Nanobody design against a carboxypeptidase regulatory-like domain

The target is a carboxypeptidase regulatory-like domain-containing protein from Actinomycetota, possibly just one domain of it. The site lies across several strands and their neighboring loops.

Target sequence: MRGARRRRRPRITLERQPDGAPKTGLFTEPVRVTRLEPLATEVVEAGRHRVAFQVEVKDAEGRRCSDLAVDARITGPERAATVQGATDMFGRVRIRMTGPAGDYTLEVLEVAAKGLAFDREAGPTTAAVTVPDS

Starting nanobody (VHH, 117 residues): QVQLQESGGGLVEAGGSLRLSCLGSGLISSLREVGWFRQAPGKEREFVASIESANGRTNYADSVKGRFTISRDNAKNTVYLQMSSLKPEDTAVYYCAGQDERGNNVWGQGTQVTVSS

Here is the predicted structure of the unmutated complex.
Amino acid sequence: MRGARRRRRPRITLERQPDGAPKTGLFTEPVRVTRLEPLATEVVEAGRHRVAFQVEVKDAEGRRCSDLAVDARITGPERAATVQGATDMFGRVRIRMTGPAGDYTLEVLEVAAKGLAFDREAGPTTAAVTVPDS
Amino acid sequence: QVQLQESGGGLVEAGGSLRLSCLGSGLISSLREVGWFRQAPGKEREFVASIESANGRTNYADSVKGRFTISRDNAKNTVYLQMSSLKPEDTAVYYCAGQDERGNNVWGQGTQVTVSS
Repeated sequence: MRGARRRRRPRITLERQPDGAPKTGLFTEPVRVTRLEPLATEVVEAGRHRVAFQVEVKDAEGRRCSDLAVDARITGPERAATVQGATDMFGRVRIRMTGPAGDYTLEVLEVAAKGLAFDREAGPTTAAVTVPDS
Repeated sequence: QVQLQESGGGLVEAGGSLRLSCLGSGLISSLREVGWFRQAPGKEREFVASIESANGRTNYADSVKGRFTISRDNAKNTVYLQMSSLKPEDTAVYYCAGQDERGNNVWGQGTQVTVSS
């Protein structure tokens, strides 16, 4: 779903600034992926690797966005999966897959929170890594 | 589990400097990322600065870039926040916080920084 123009505003007690401006980091600002990269791969047993990608999300003001849902497709040599994670206190989420050596890709499908828009063209949405045989 | 303890807060005049320290009870380098957040009265907690453990990359909120510097001394198991050119708007409780490899959050108790105009 295209992100709504409104940010998450669940409380009726939300305040406006004296000049009527909404609070910082609110629903009118789109979010974007600002960094998308593979992390160091871990060998979990012979021929099995834990592959991870880290996604970083910020708003248009460059603020870290925590608790946003990130939907991603991760594709490896033997399968693909759609997974969801939430950004942490630093605005990051890790998407993982365990599998054999080979090519892995991540595609960010959606970044969602109540009322926030996702600007998929404002940053990277795909990343890849090749896991060598070990 | 790592526990975090802040120190170095206090009262300082606008334009002044202050250094906050965050000491770990376990290895701070075992955290994925460690940094500082702050919360002023009546406002939401906001990110200030952090260091990523894997690559040493530092991150700053736009509001503090050029004025604050985060650093880490692994031998002392301590993360520092050097604050310069302080403004009344920097008045807040400053928290050291981090995330471990399992995704758990670790928070210090906070230290008050008050910048007088």

Numbering is sequential along each chain and follows no antibody scheme. On the target, the strands present Arg35, Arg50, Arg92, Arg94 and Arg96 alongside Glu37, Gln54, Glu56 and Asp88, while the loops supply Leu39, Arg64, Met89 and Phe90. All structures and outcomes here come from computer prediction, with nothing measured in an assay. Each round applies a binder mutation to the reference, meaning the best design so far.

Round 1 is G98R. The binder's Gly98, in CDR3, only grazes the target's Met89 and Phe90. Relative to the reference, G98R is predicted to disfavor complex formation. The arginine keeps just a faint contact with Met89, the pose shifts, and the binder's Glu101 loses its salt bridge to target Arg94. A long cationic side chain probably fits poorly here.

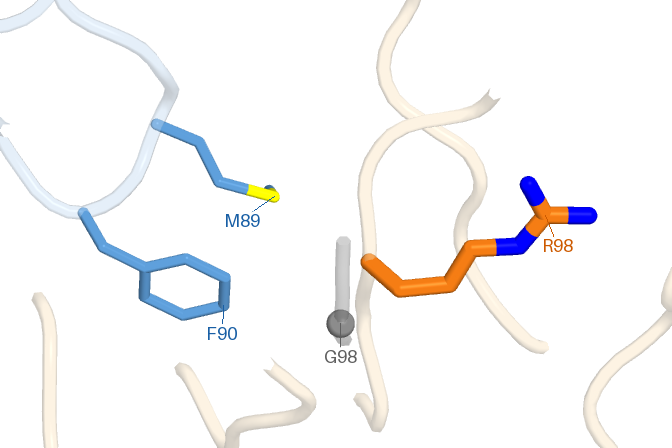
G98R near target Met89 and Phe90, with the old side chain in gray, the new one in orange and target residues in blue. The close-ups each come from a single predicted structure, whose polar contacts are dashed; the text follows the consensus of the predictions, so the two can differ.

Round 2 is G35M. The binder's Gly35, in CDR1, sits at the edge of contact with target Phe90. The predicted outcome is a strongly destabilized complex. The model cannot place this variant with confidence, so there are no contacts to read. Methionine may be too long for the space beside the phenyl ring.

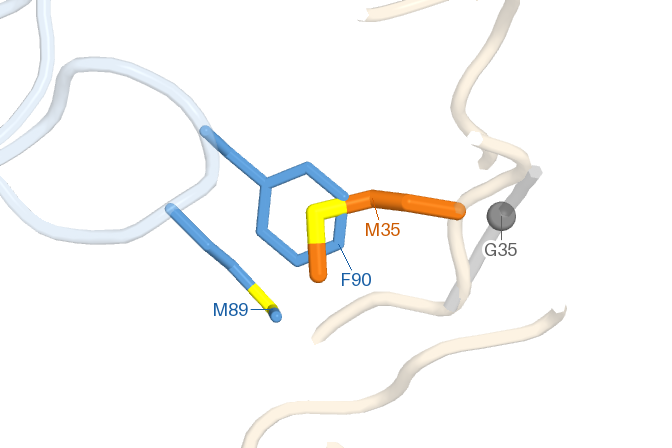
G35M laid onto the reference pose, with target Met89 and Phe90.

Round 3, G35D, replaces the same glycine near target Phe90. The call is that predicted binding is flat. The aspartate rests against Phe90 and forms a salt bridge with target Arg64, but in a different pose. A short acidic side chain thus seems tolerated, though its new contacts bring no net gain and the glycine stays.

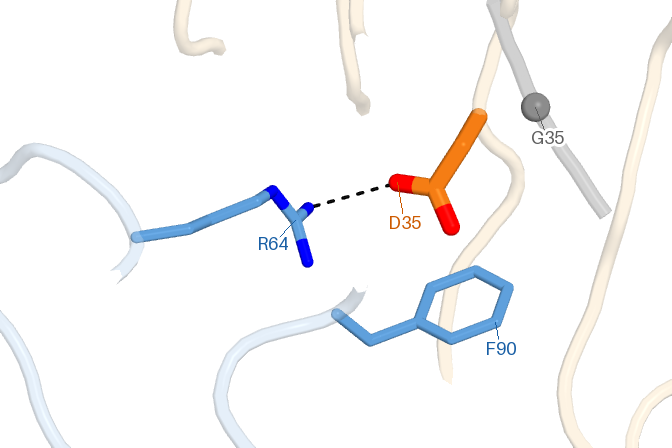
G35D with target Arg64 and Phe90.

Round 4 is E52A. The binder's Glu52, in CDR2, forms salt bridges with target Arg35 and Arg92, lies against the latter, and sits near the like-charged Glu37. The prediction for E52A is a large impairment. No reliable pose emerges. Alanine removes a carboxylate that links two arginines, a loss that likely far outweighs any relief of repulsion from Glu37.

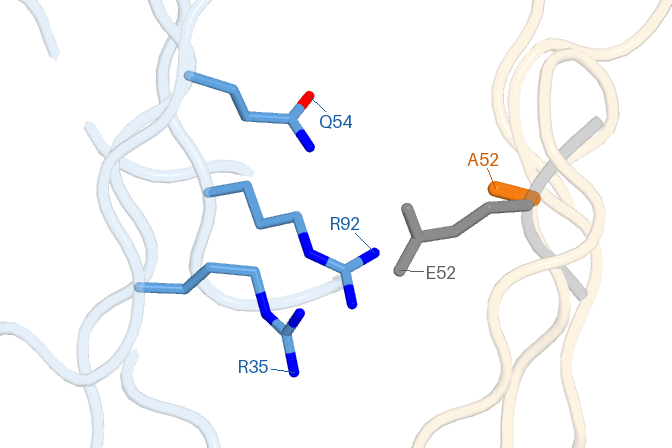
E52A with target Arg35, Gln54 and Arg92.

Round 5 is R32K. The binder's Arg32, in CDR1, leans on target Arg94, with its positive charge close to both Arg94 and Arg96. The computed verdict is essentially unchanged binding. In a shifted pose, lysine still leans on Arg94 and no longer crowds the target's charges so closely. It remains a cation on a cationic patch, which may be why nothing is gained. Arg32 is kept.

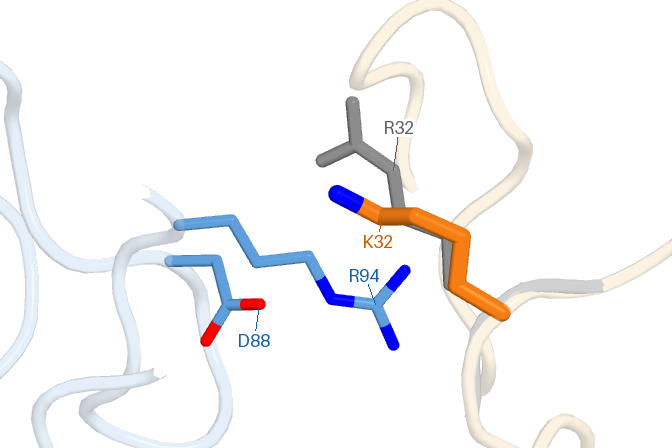
R32K with target Asp88 and Arg94, the old binder laid onto the new pose.

Round 6, E52D, shortens the binder glutamate that bridges target Arg35 and Arg92. With E52D, the binder is predicted to grip the target worse. The drop is smaller than with alanine, but the pose is again uncertain. Together the two variants suggest that charge helps here and that glutamate's extra methylene is needed to reach both arginines.

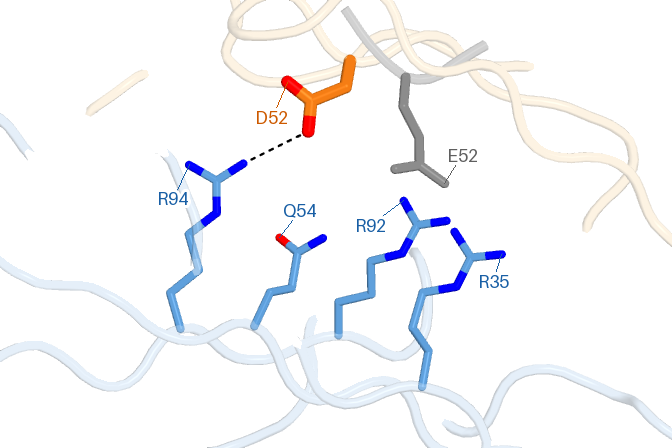
E52D with target Arg35, Gln54, Arg92 and Arg94.

Round 7 is E33W. The binder's Glu33, in CDR1, lies against target Phe90 and forms a salt bridge with Arg92. Relative to the reference, E33W is predicted to strongly disfavor complex formation. The model settles on no trustworthy arrangement. Tryptophan cannot supply the ion pair, and its bulk may also obstruct the approach to Phe90.

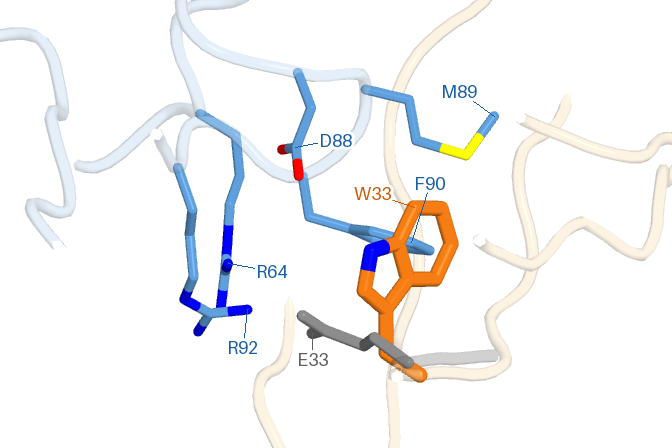
E33W laid onto the reference pose, with target Arg64, Asp88, Met89, Phe90 and Arg92.

Round 8, E33R, reverses the charge of that same glutamate beside target Phe90 and Arg92. The modelled outcome is a greatly destabilized complex. The variant has no dependable pose. In the reference geometry, a positive charge would face Arg92, presumably turning an attraction into a repulsion.

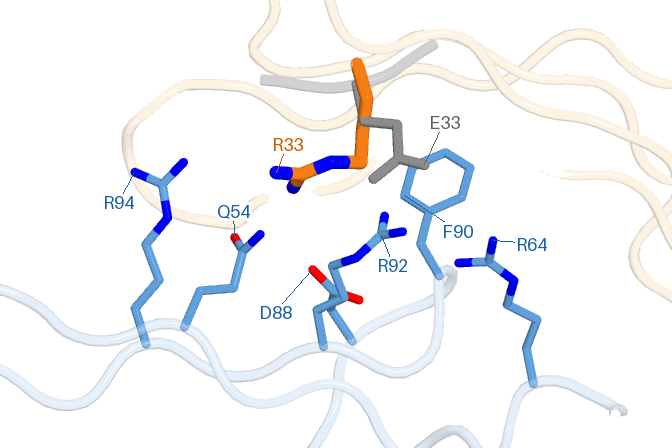
E33R laid onto the reference pose, with target residues including Phe90, Arg92 and Arg94.

Round 9 is S50R. The binder's Ser50, in CDR2, sits against target Phe90. The call is that predicted binding is sharply down. Here too the binder cannot be confidently placed. Arginine probably overfills the space around Phe90 while bringing positive charge toward the target's arginines, and this one variant cannot separate the two effects.

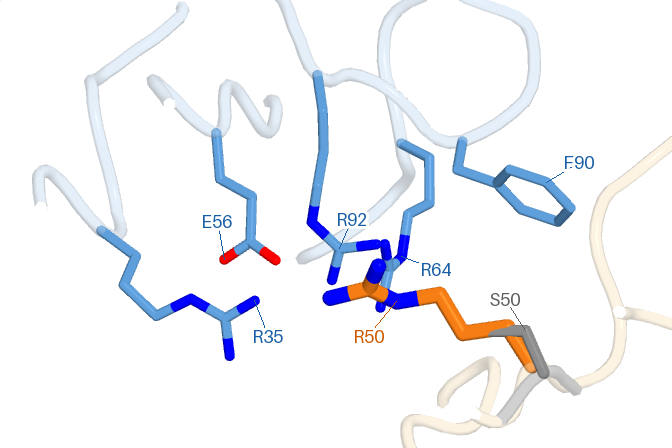
S50R laid onto the reference pose, with target residues including Arg64, Phe90 and Arg92.

Round 10 is R32E, at the binder arginine that leans on target Arg94 and faces the like charges of Arg94 and Arg96. The prediction for R32E is an improvement, and it becomes the reference. Glu32 keeps the contact with Arg94 and forms a salt bridge with Arg96. The pose shifts, and the binder's Glu33 takes over from Glu101 in pairing with target Arg94. Since lysine made no difference here, the charge reversal is the likely source of the gain.

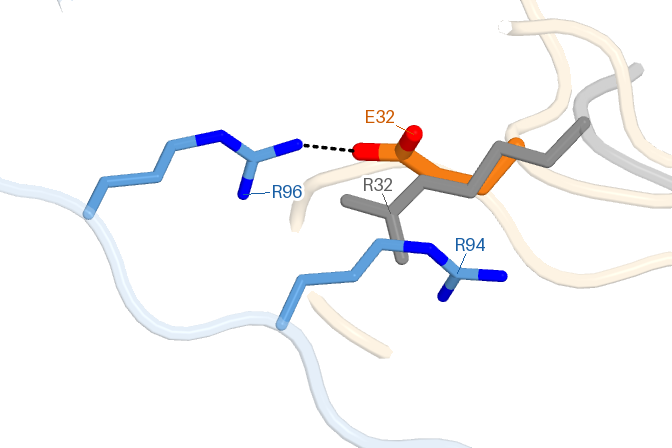
R32E with target Arg94 and Arg96.

Round 11 is Q99Y. The binder's Gln99, in CDR3, rests against target Asp88. The computed verdict is improved binding, so Q99Y joins R32E in the reference. Tyrosine keeps the Asp88 contact and also reaches Phe90, although the binder's Ala97 loses touch with target Met89. The broad aromatic ring plausibly covers more of this partly hydrophobic surface than glutamine can.

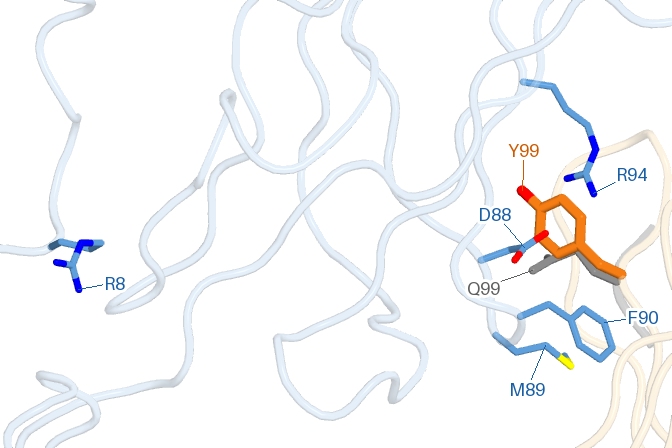
Q99Y with target residues including Asp88, Met89 and Phe90.

Round 12 is R57Y. In the current reference, the binder's Arg57, in CDR2, lies along the like-charged target Arg35 and forms a salt bridge with Glu37. With R57Y, the binder is predicted to grip the target better, and the mutation is carried forward. Tyrosine keeps the packing on Arg35 without the repulsion, which appears to be worth more than the lost salt bridge. Other contacts move too: the binder's Glu101 pairs with target Arg50, while Glu32 loses a salt bridge to target Arg94 and Asn59 a hydrogen bond to target Arg92.

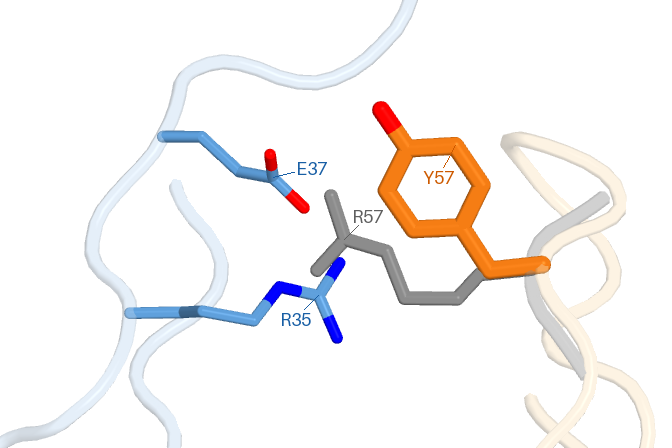
R57Y with target Arg35 and Glu37, the old binder laid onto the new pose.

Round 13 is E33L. The binder's Glu33 now bridges both Arg92 and Arg94 of the target, still touches Phe90, and lies near the like-charged Asp88. Relative to the reference, E33L is predicted to heavily disfavor complex formation. No credible pose is found. Leucine is close to glutamate in size, so this result, taken with tryptophan and arginine, points to loss of the carboxylate as the shared problem.

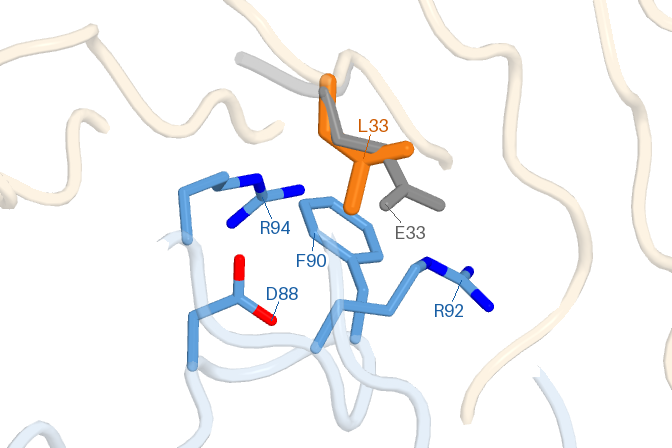
E33L laid onto the reference pose, with target Asp88, Phe90, Arg92 and Arg94.

Round 14 is V34I. The binder's Val34, in CDR1, makes only glancing contact with target Phe90. The predicted outcome is a complex about as stable as before. Isoleucine is just as marginal to the interface, so its extra carbon seems to find nothing useful to touch. The valine stays.

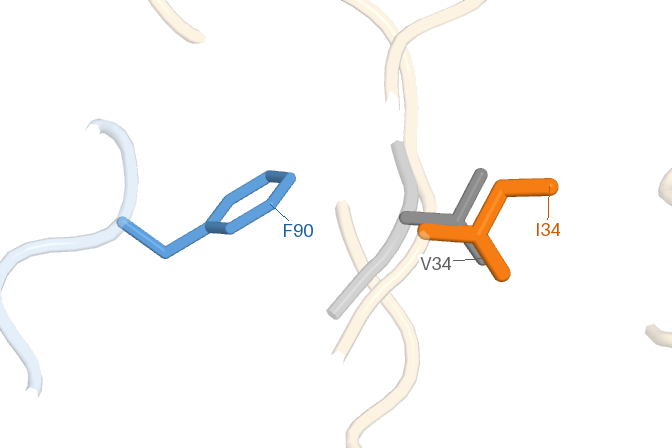
V34I with target Phe90.

Round 15, V34W, puts a much larger side chain at that position on the fringe of target Phe90. The call is that predicted binding is down. Tryptophan still only brushes Phe90. Elsewhere, the binder's Glu32 regains its salt bridge to target Arg94, and Glu33 and Asn59 add contacts with target Arg92. Meanwhile the binder's Asn55 loses a hydrogen bond to target Glu37, and Glu101 its salt bridge to target Arg50. These trades do not clearly explain the decline, but the bulk may disturb the binder's own packing.

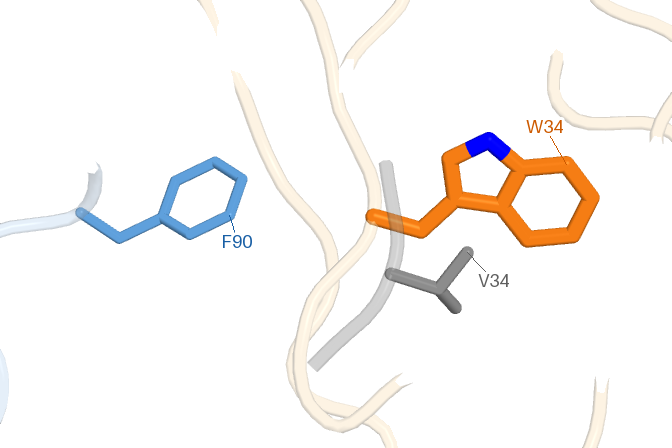
V34W with target Phe90.

Round 16 is R102Y. The binder's Arg102, in CDR3, has no lasting contact with the target. The prediction for R102Y is an impairment. Tyrosine finds no stable partner either, and the pose shifts. The binder's Glu101 parts from target Arg50, while Glu32 and Asn59 recover their bonds to target Arg94 and Arg92. Any effect is probably indirect, perhaps through the shape of CDR3, and Arg102 is kept.

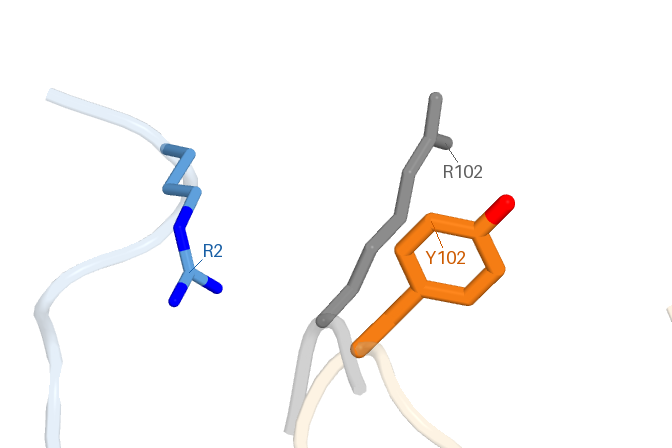
R102Y with target Arg2.

The best design overall is R32E+Q99Y+R57Y. It has a confidently modelled interface and is predicted to bind far better than the starting nanobody.

Final sequence: QVQLQESGGGLVEAGGSLRLSCLGSGLISSLEEVGWFRQAPGKEREFVASIESANGYTNYADSVKGRFTISRDNAKNTVYLQMSSLKPEDTAVYYCAGYDERGNNVWGQGTQVTVSS

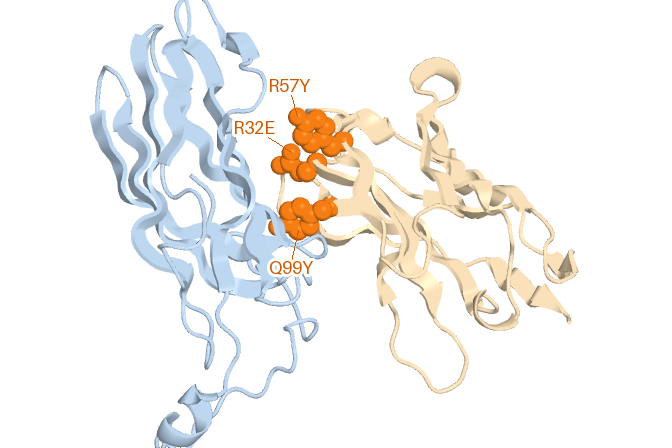
The final complex, with the target in pale blue, the binder in pale orange and the side chains that differ from the start as orange spheres.

The predictions favor a binder that meets this target's arginines with well-placed glutamates. The binder's Glu33 pairs with target Arg92 and Arg94, and its Glu52 with target Arg35 and Arg92, adding a hydrogen bond to Gln54. Every replacement tried at these two positions lowers predicted binding, even aspartate at 52. Glutamate is also favored at binder position 32, facing target Arg96, and Glu101 reaches target Arg50.

Aromatic side chains are favored where they have a surface to lie on: binder Tyr57 along target Arg35, and Tyr99 against target Asp88 and Phe90. The binder's framework residues Phe37, Phe47 and Trp107 together cover target Met89 and Phe90, although they are not varied here.

Near target Phe90, the predictions favor keeping modest side chains: valine or isoleucine at binder position 34, glycine or aspartate at 35, serine at 50 and glycine at 98. They argue against added bulk at those positions and against positive charge facing the target's arginines. They also favor retaining the binder's Arg102, a reminder that a residue can matter without steadily touching the target.